The target is a C2H2-type domain-containing protein from Gammaproteobacteria.

Target sequence: MKTKVEVYPADEQENGGFWVCVCIHVGSYYKHMEKSRIHCLDKQAVADATWNALHHKVCPECGHVFSTHGWEGIDVHWRANHEHIISYEDAWKLISKDKYVDVMLASAE

Starting minibinder sequence: SFSLEEFIMGLTAITIAYLVGENDPETDEYLKILAKSDPKLARKAMKEVEEDFLNNPVIYKKENGKEKKITISEEELLKVLKEVREKLEKYIKQ

Folding the sequences together gives this model.
């Protein structure tokens, strides 16, 4: 298995520019991870999206990809979608230390 | 330990391997490792992988600079996803 960031042109119906997408490769076969796909209108946006795809942050509860700097937007996302599980403030203490999966999702068997 | 994203990417790769008939013993060993690492997170990731494949049932093959789009029939996709899910559950329970 090999993960690659692919850049390909958007067509005119998609308003031109480029798509930046994470792809999973198995031998000569591959799949576009469509949730990772970002539409970019210029070269700087492509560079930013490529860097973020290689270093992006992912919501540990649902897999939502944060496409900007670091964890920007995690608070709005969490409060809208996951507050019923635990508060954002408590979740962030675990997420910022990379412990959310270990504490909240790991089996306590 | 694996993140949810790593589980999703790993199970996606395993599903591709099953789809194209390249599910050798190393593929099943990787599935077993994912299953044992975190059964609850593996199940969550498997559900997301199933939904992603069913919503976009396409893989690509690249040979000699040529790209071929392969659209997977719903029947074949459900069969393969069921096989991967059942293997995952088997390894979780071992």
């Amino acid at each position: 298995m090999k993960t690659k960031v692919e850049v390909y042109p958007a067509d005119e119906q998609e308003n031109g520019g480029f798509w930046v997408c994470v792809c999973i490769h198995v031998g000569s076969y591959y799949k576009h991870m469509e949730k990772s796909r970002i539409h970019c209108l210029d070269k700087q946006a492509v560079a930013d999206a490529t860097w973020n795809a290689l270093h992006h942050k992912v919501c540990p509860e649902c897999g939502h990809v944060f496409s900007t700097h670091g964890w920007e937007g995690i608070d709005v996302h969490w409060r809208a979608n996951h507050e019923h599980i635990i508060s954002y403030e408590d979740a962030w203490k675990l997420i910022s230390k990379d412990k959310y999966v270990d504490v909240m999702l790991a089996s306590a068997e | 330990s694996f993140s949810l994203e790593e589980f999703i990417m790993g199970l996606t790769a395993i599903t591709i391997a099953y789809l194209v008939g390249e599910n050798d013993p190393e593929t099943d060993e990787y599935l077993k490792i994912l299953a044992k690492s975190d059964p609850k997170l593996a199940r969550k990731a498997m559900k997301e992988v199933e939904e992603d494949f069913l919503n976009n049932p396409v893989i690509y093959k690249k040979e000699n600079g040529k790209e071929k789009k392969i659209t997977i029939s719903e029947e074949e996709l459900l069969k393969v996803l069921k096989e991967v899910r059942e293997k995952l559950e088997k390894y979780i329970k071992q």

All structures and outcomes here are computed predictions about the interface, not measurements.

## Step 1: I16Y

How would I16Y change the binder's engagement with the target? It is predicted to weaken engagement greatly. I16, in the binder's first helix, rests against target I24 and V26, and with tyrosine there the binder cannot be placed reliably. This hydrophobic patch may lack room for a large ring. The starting design remains the baseline.

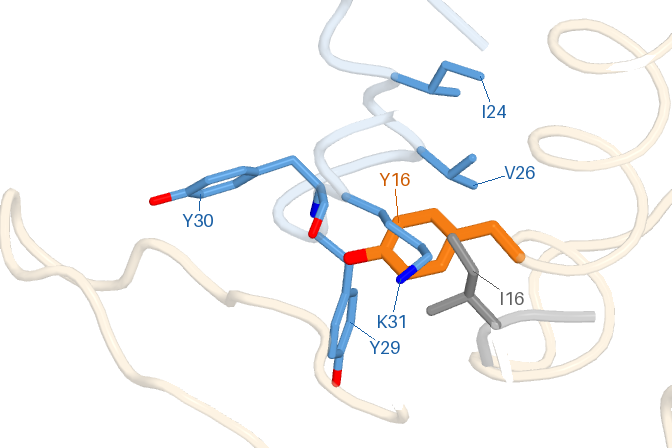
I16Y near target I24, V26 and Y29, with the old side chain gray, the new one orange and target residues blue. Only one of the repeated predictions is pictured each time, with dashes for its possible hydrogen bonds; some don't hold up in repeat predictions, and the text doesn't count them.

## Step 2: G10A+N56D

Were the binder to carry G10A+N56D, how would it fare? Likely on par with the baseline, which stays. Binder position 10 only grazes target M1 either way. Loop residue D56 keeps its backbone hydrogen bond to target K31 and adds a salt bridge, while binder D52 switches from target K31 to K35. Repulsion from nearby target E34 may cancel any gain.

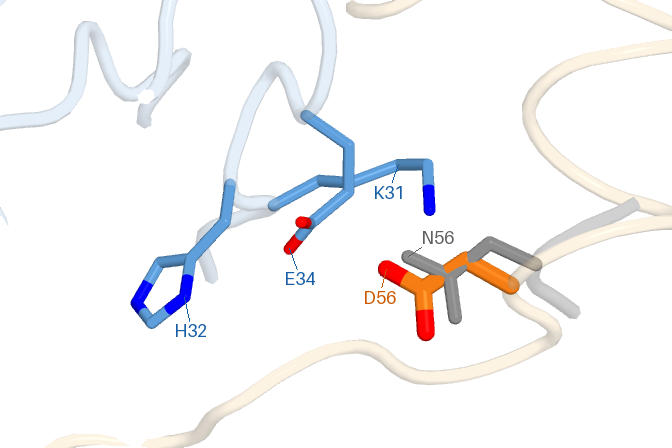
N56D beside target K31, H32 and E34.

## Step 3: E22W+L41K+F53Q+Y60F

Should E22W+L41K+F53Q+Y60F be avoided? Yes, predicted binding drops sharply, and the set is discarded. In the baseline, binder L41 meets target V101, F53 meets target K31, and Y60 lies against target Y30 and H32. The variant has no dependable bound arrangement, so no single replacement can be blamed.

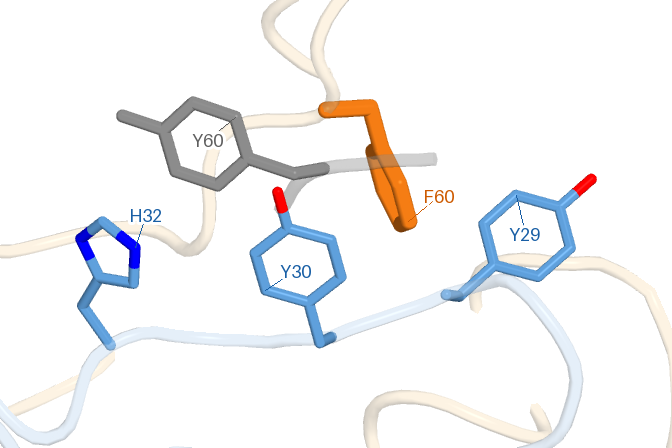
Y60F, laid onto the earlier pose, with target Y29, Y30 and H32.

## Step 4: E22V+K40E+K61V+E67R

What would you expect E22V+K40E+K61V+E67R to do to binding strength? The prediction is weaker binding, so the baseline stands. On the binder's strands, K61 contacts target S28 and Y29, and E67 hydrogen-bonds to target Y30. Disturbing these may matter, but the variant's placement is too uncertain to tell.

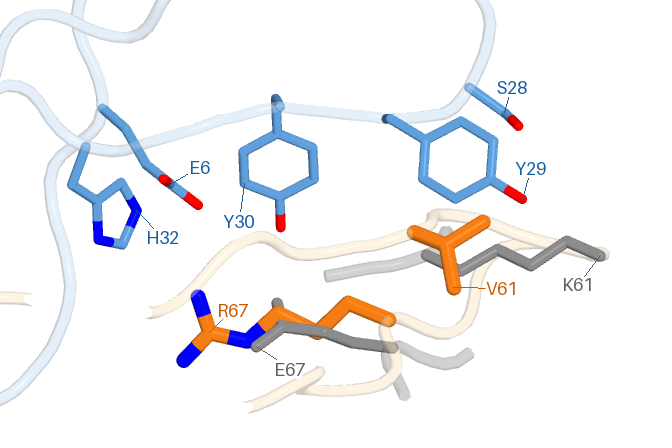
E67R and K61V near target S28, Y29, Y30 and H32.

## Step 5: E22K+E48I

Is E22K+E48I a good or bad idea for binding? A good one: predicted affinity rises, and this becomes the baseline. In the binder's third helix, E48 only skims target K35 and C62, whereas I48 settles against C62. Binder K22 makes no lasting contact, though binder K40 gains a salt bridge to target E109. Removing an acid near target E61 may help, but neither replacement is tested alone.

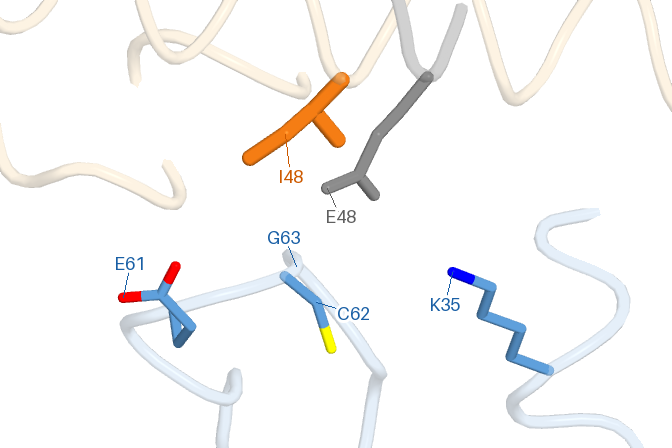
E48I among target K35, E61, C62 and G63.

## Step 6: A17Y

Should we expect A17Y to boost binding? No, expect a decline, so alanine stays. In the first helix, tyrosine makes fuller contact with target V26, but binder L41 loses target L105 and binder E67 loses its hydrogen bond to target H32. The added bulk may shift the binder at the expense of distant contacts.

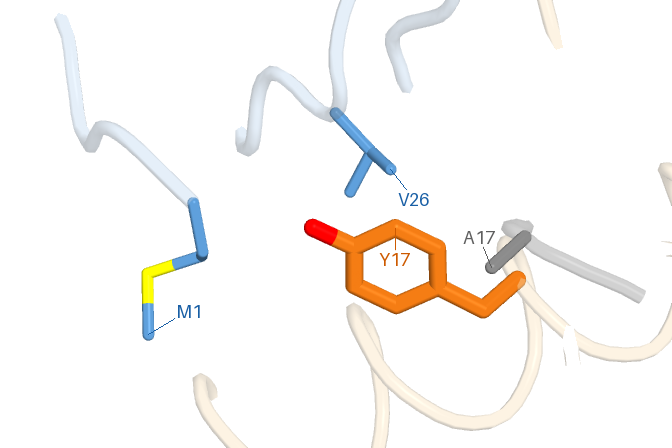
A17Y beside target M1 and V26.

## Step 7: A13I+I70Y

How would A13I+I70Y alter engagement? Modelled engagement weakens, and neither replacement is kept. Binder position 13 trades target M1 for I24 and V26, and binder Y30 also loses M1. On the second strand, Y70 gives up the contact I70 makes with target Y29. Either replacement could be responsible.

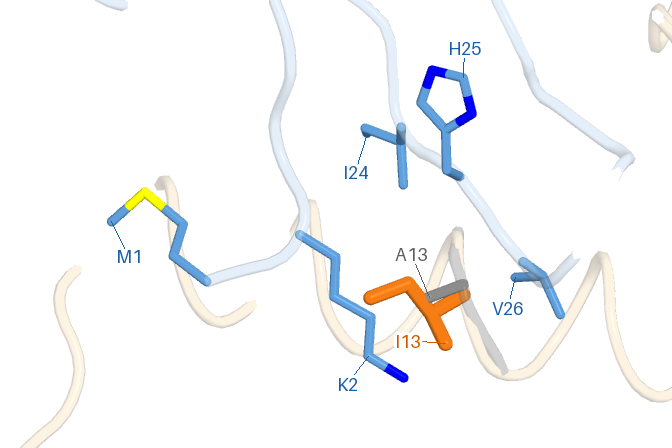
A13I with target M1, I24 and V26.

## Step 8: E5Q+I16R+I59D+K62L

How would a binder carrying E5Q+I16R+I59D+K62L compare with the baseline? It is predicted to fare far worse and is dropped. The replacements alter binder E5, hydrogen-bonded to target H56, and binder K62, paired with target E6. They also put a long, charged side chain where I16 meets hydrophobic target V26. That is plausibly costly, but no trustworthy complex emerges to confirm it.

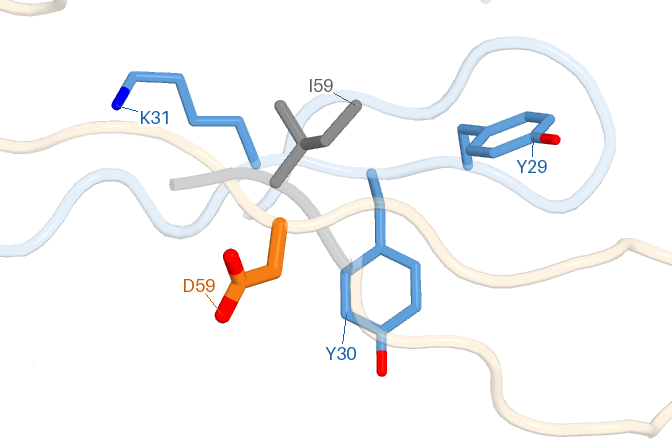
I59D, laid onto the earlier pose, near target Y29, Y30 and K31.

## Step 9: E5V+I16W

Is E5V+I16W best avoided? Yes, computed binding falls steeply, and the baseline holds. The binder finds no clear placement. Valine cannot reproduce the side-chain hydrogen bond from E5 to target H56, and tryptophan may crowd target V26. Together with the tyrosine and arginine results, this suggests that binder position 16 needs a compact hydrophobic residue.

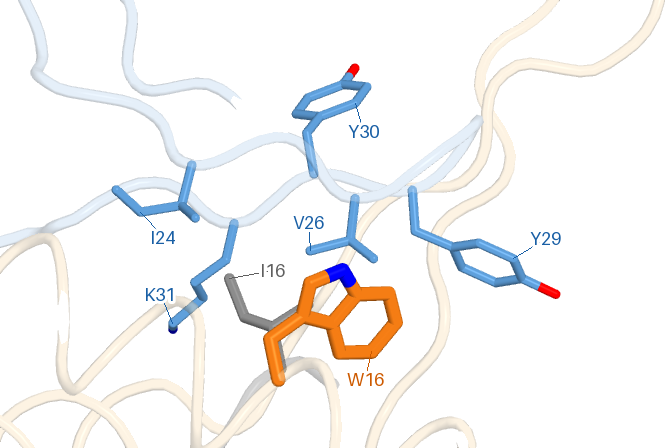
I16W near target I24, V26 and Y29.

## Step 10: K61R

What, if anything, should K61R do to binding strength? Probably nothing, by prediction, so lysine stays. On the binder's first strand, both residues lie against target S28 and Y29 and hydrogen-bond to Y29. One long, positive side chain appears to stand in for the other.

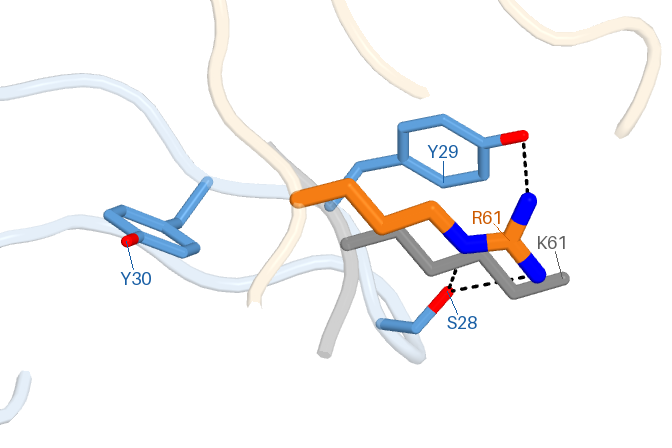
K61R beside target S28, Y29 and Y30.

## Step 11: M9Q+I48R+K62S+E67P

M9Q+I48R+K62S+E67P: good idea or bad? Good, as modelled affinity rises, and all four enter the baseline. Binder Q9 keeps methionine's contact with target I24, loses M33 and adds a hydrogen bond to T3. Binder R48 exchanges contact with target C62 for a salt bridge to E61 and a hydrogen bond to its backbone.

Binder S62 loses the salt bridge to target E6 but pairs backbones with S28, while binder P67 gives up hydrogen bonds to target Y30 and H32. The new polar contacts may outweigh these losses, though the credit cannot be divided.

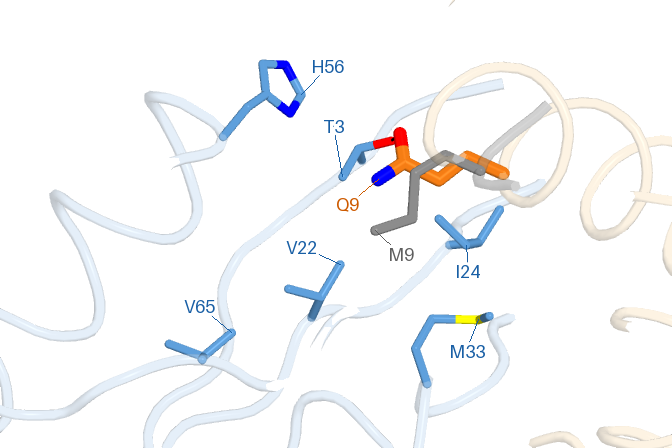
M9Q among target T3, V22, I24 and M33.

## Step 12: F2E+L19I+V20I+E26D

Is a boost likely from F2E+L19I+V20I+E26D? No, expect about the same binding, and the set is not adopted. Binder positions 2, 19 and 26 have little or no contact with the target. I20 leans on target Y29 just as valine does, so the small extra bulk seems tolerated.

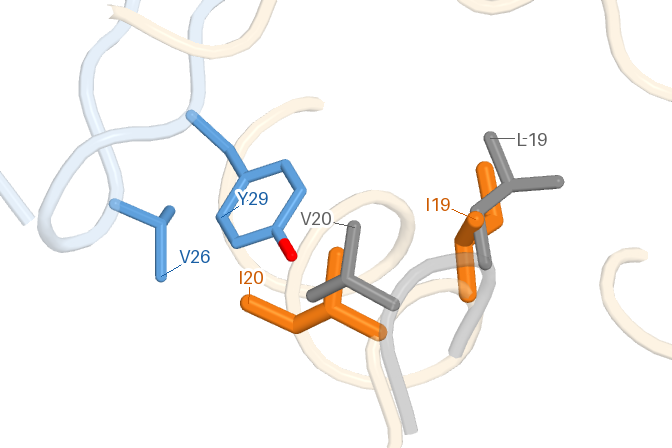
V20I and L19I with target V26 and Y29.

## Step 13: D52Y

How would D52Y affect engagement? Predicted engagement becomes much weaker, so aspartate stays. In the third helix, D52 only brushes target K31, M33 and K35, yet the tyrosine variant has no reliable docked position. Such light contacts do not explain the size of the loss, although a small acid may suit the space near these lysines better than a bulky ring.

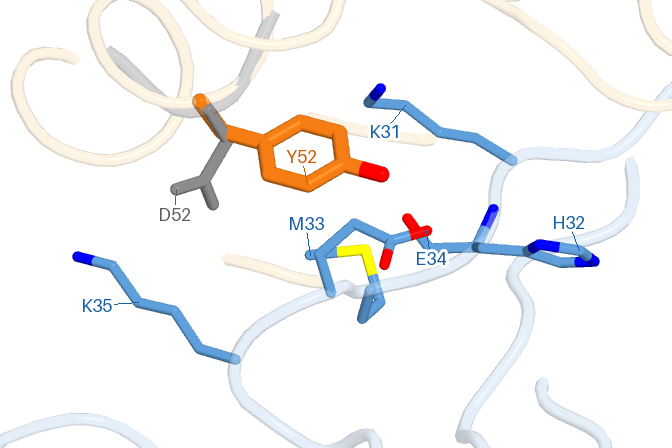
D52Y, laid onto the earlier pose, near target K31, M33 and K35.

## Step 14: K40R+R48E

With K40R+R48E, how would the binder fare? Likely worse than the baseline, which is retained. Binder position 40 loses its contact with target S107, and position 48 loses its salt bridge and hydrogen bond to target E61. Binder L41 and K44 also leave target L105. Repulsion between binder E48 and target E61 is a plausible contributor.

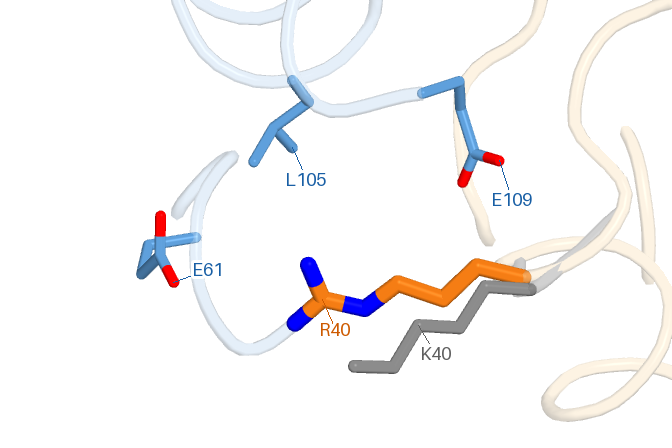
K40R, with the old binder laid onto the new pose, near target E61, L105 and E109.

## Step 15: I8L+A13L+D38S+L41V

Should we avoid I8L+A13L+D38S+L41V? Yes, expected binding drops, and none is kept. Binder positions 8 and 38 remain peripheral, and V41 touches target V101 and L105. Position 13 moves from target M1 to K2, I24 and V26, while binder Q9 loses its hydrogen bond to target T3. As with A13I, a larger residue here may displace the first helix, though this is not isolated.

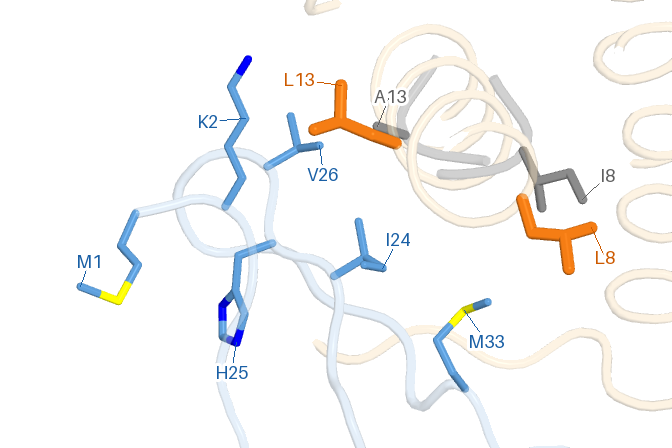
A13L and I8L with target M1, K2, I24, V26 and M33.

## Step 16: R48E+Y60W

What is R48E+Y60W expected to do to binding? Probably weaken it, leaving the baseline in place. Binder W60 preserves tyrosine's contacts with target Y30 and H32 and adds a hydrogen bond to H32. Binder E48 again loses target E61, and the same contacts with target L105 vanish as in step 14. The repetition points toward the shared charge reversal.

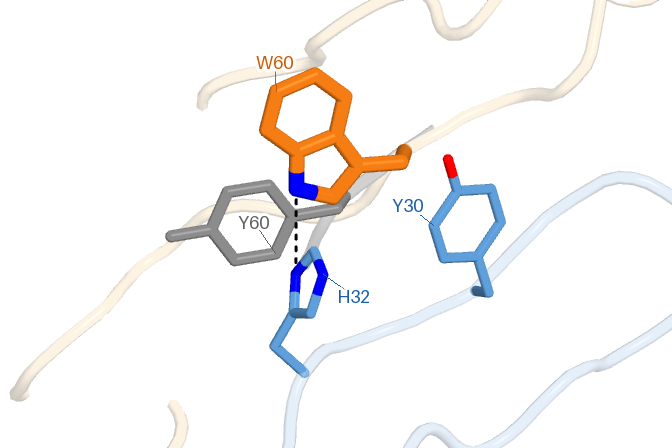
Y60W beside target Y30 and H32.

## Step 17: L41K

Is L41K alone a good or bad idea? A good one: predicted affinity rises greatly, giving a new baseline. In the third helix, lysine keeps leucine's contact with target L105, reaches V101 and forms a salt bridge with D102. Its hydrocarbon stem and charged tip seem to suit this mixed surface, even though binder R48 loses its salt bridge to target E61. The drop in step 3 therefore probably depends on the accompanying replacements or the earlier baseline.

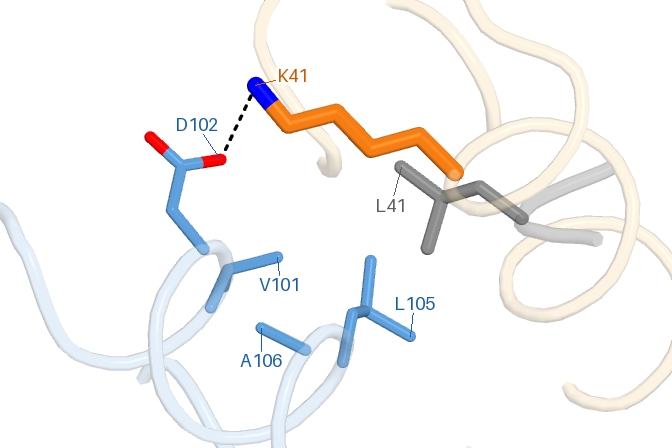
L41K with target V101, D102, L105 and A106.

## Step 18: V20I+F53D

Should we expect V20I+F53D to strengthen binding? No, expect a large decline, and the pair is discarded. The variant cannot be positioned with confidence. Since V20I, next to target Y29, is tolerated in step 12, suspicion falls on F53D. The binder's phenylalanine lies against target K31, and an opposite charge apparently cannot replace that ring.

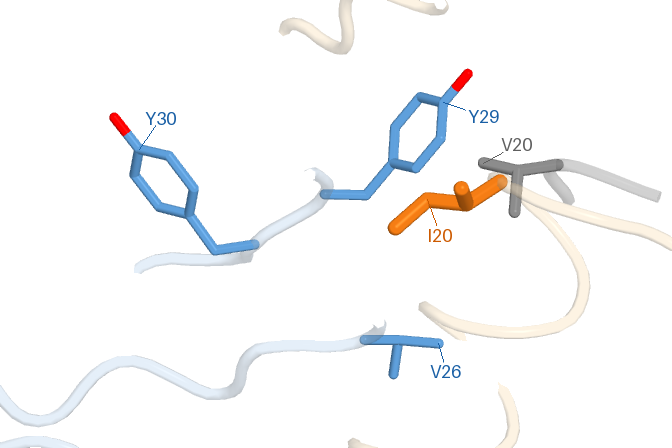
V20I, laid onto the earlier pose, near target V26, Y29 and Y30.

## What the predictions favor

The best design comes from step 17 and is predicted to bind far better than the start. Relative to that start, it carries M9Q+E22K+L41K+E48R+K62S+E67P.

Final sequence: SFSLEEFIQGLTAITIAYLVGKNDPETDEYLKILAKSDPKKARKAMKRVEEDFLNNPVIYKSENGKPKKITISEEELLKVLKEVREKLEKYIKQ

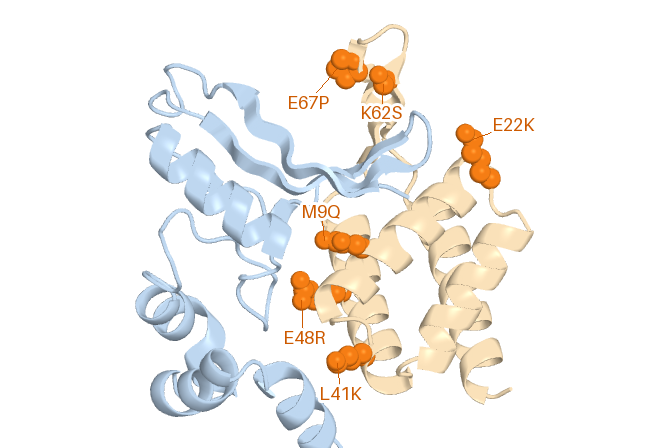
The whole final complex, with the target pale blue, the binder pale orange and side chains that differ from the start as orange spheres.

In the binder's first helix, the predictions favor compact hydrophobic residues: I16 against target I24 and V26, valine or isoleucine at 20 against target Y29, and alanines at 13 and 17. Binder Q9 offers an amide to target T3.

In the third helix, the clearest gain is lysine at 41, facing target V101, D102 and L105. The favored pattern also has R48 bonding to the backbone of target E61 and C62, D52 pairing with target K35, and aromatic F53 against target K31. The binder's first strand pairs backbones with target Y30 and S28 through Y60 and S62, and accepts lysine or arginine at 61.

The predictions argue against bulk at binder positions 16, 17 and 52. Less directly, because those replacements come in combinations, they also disfavor larger residues at 13, an acid at 48 and loss of the ring at 53.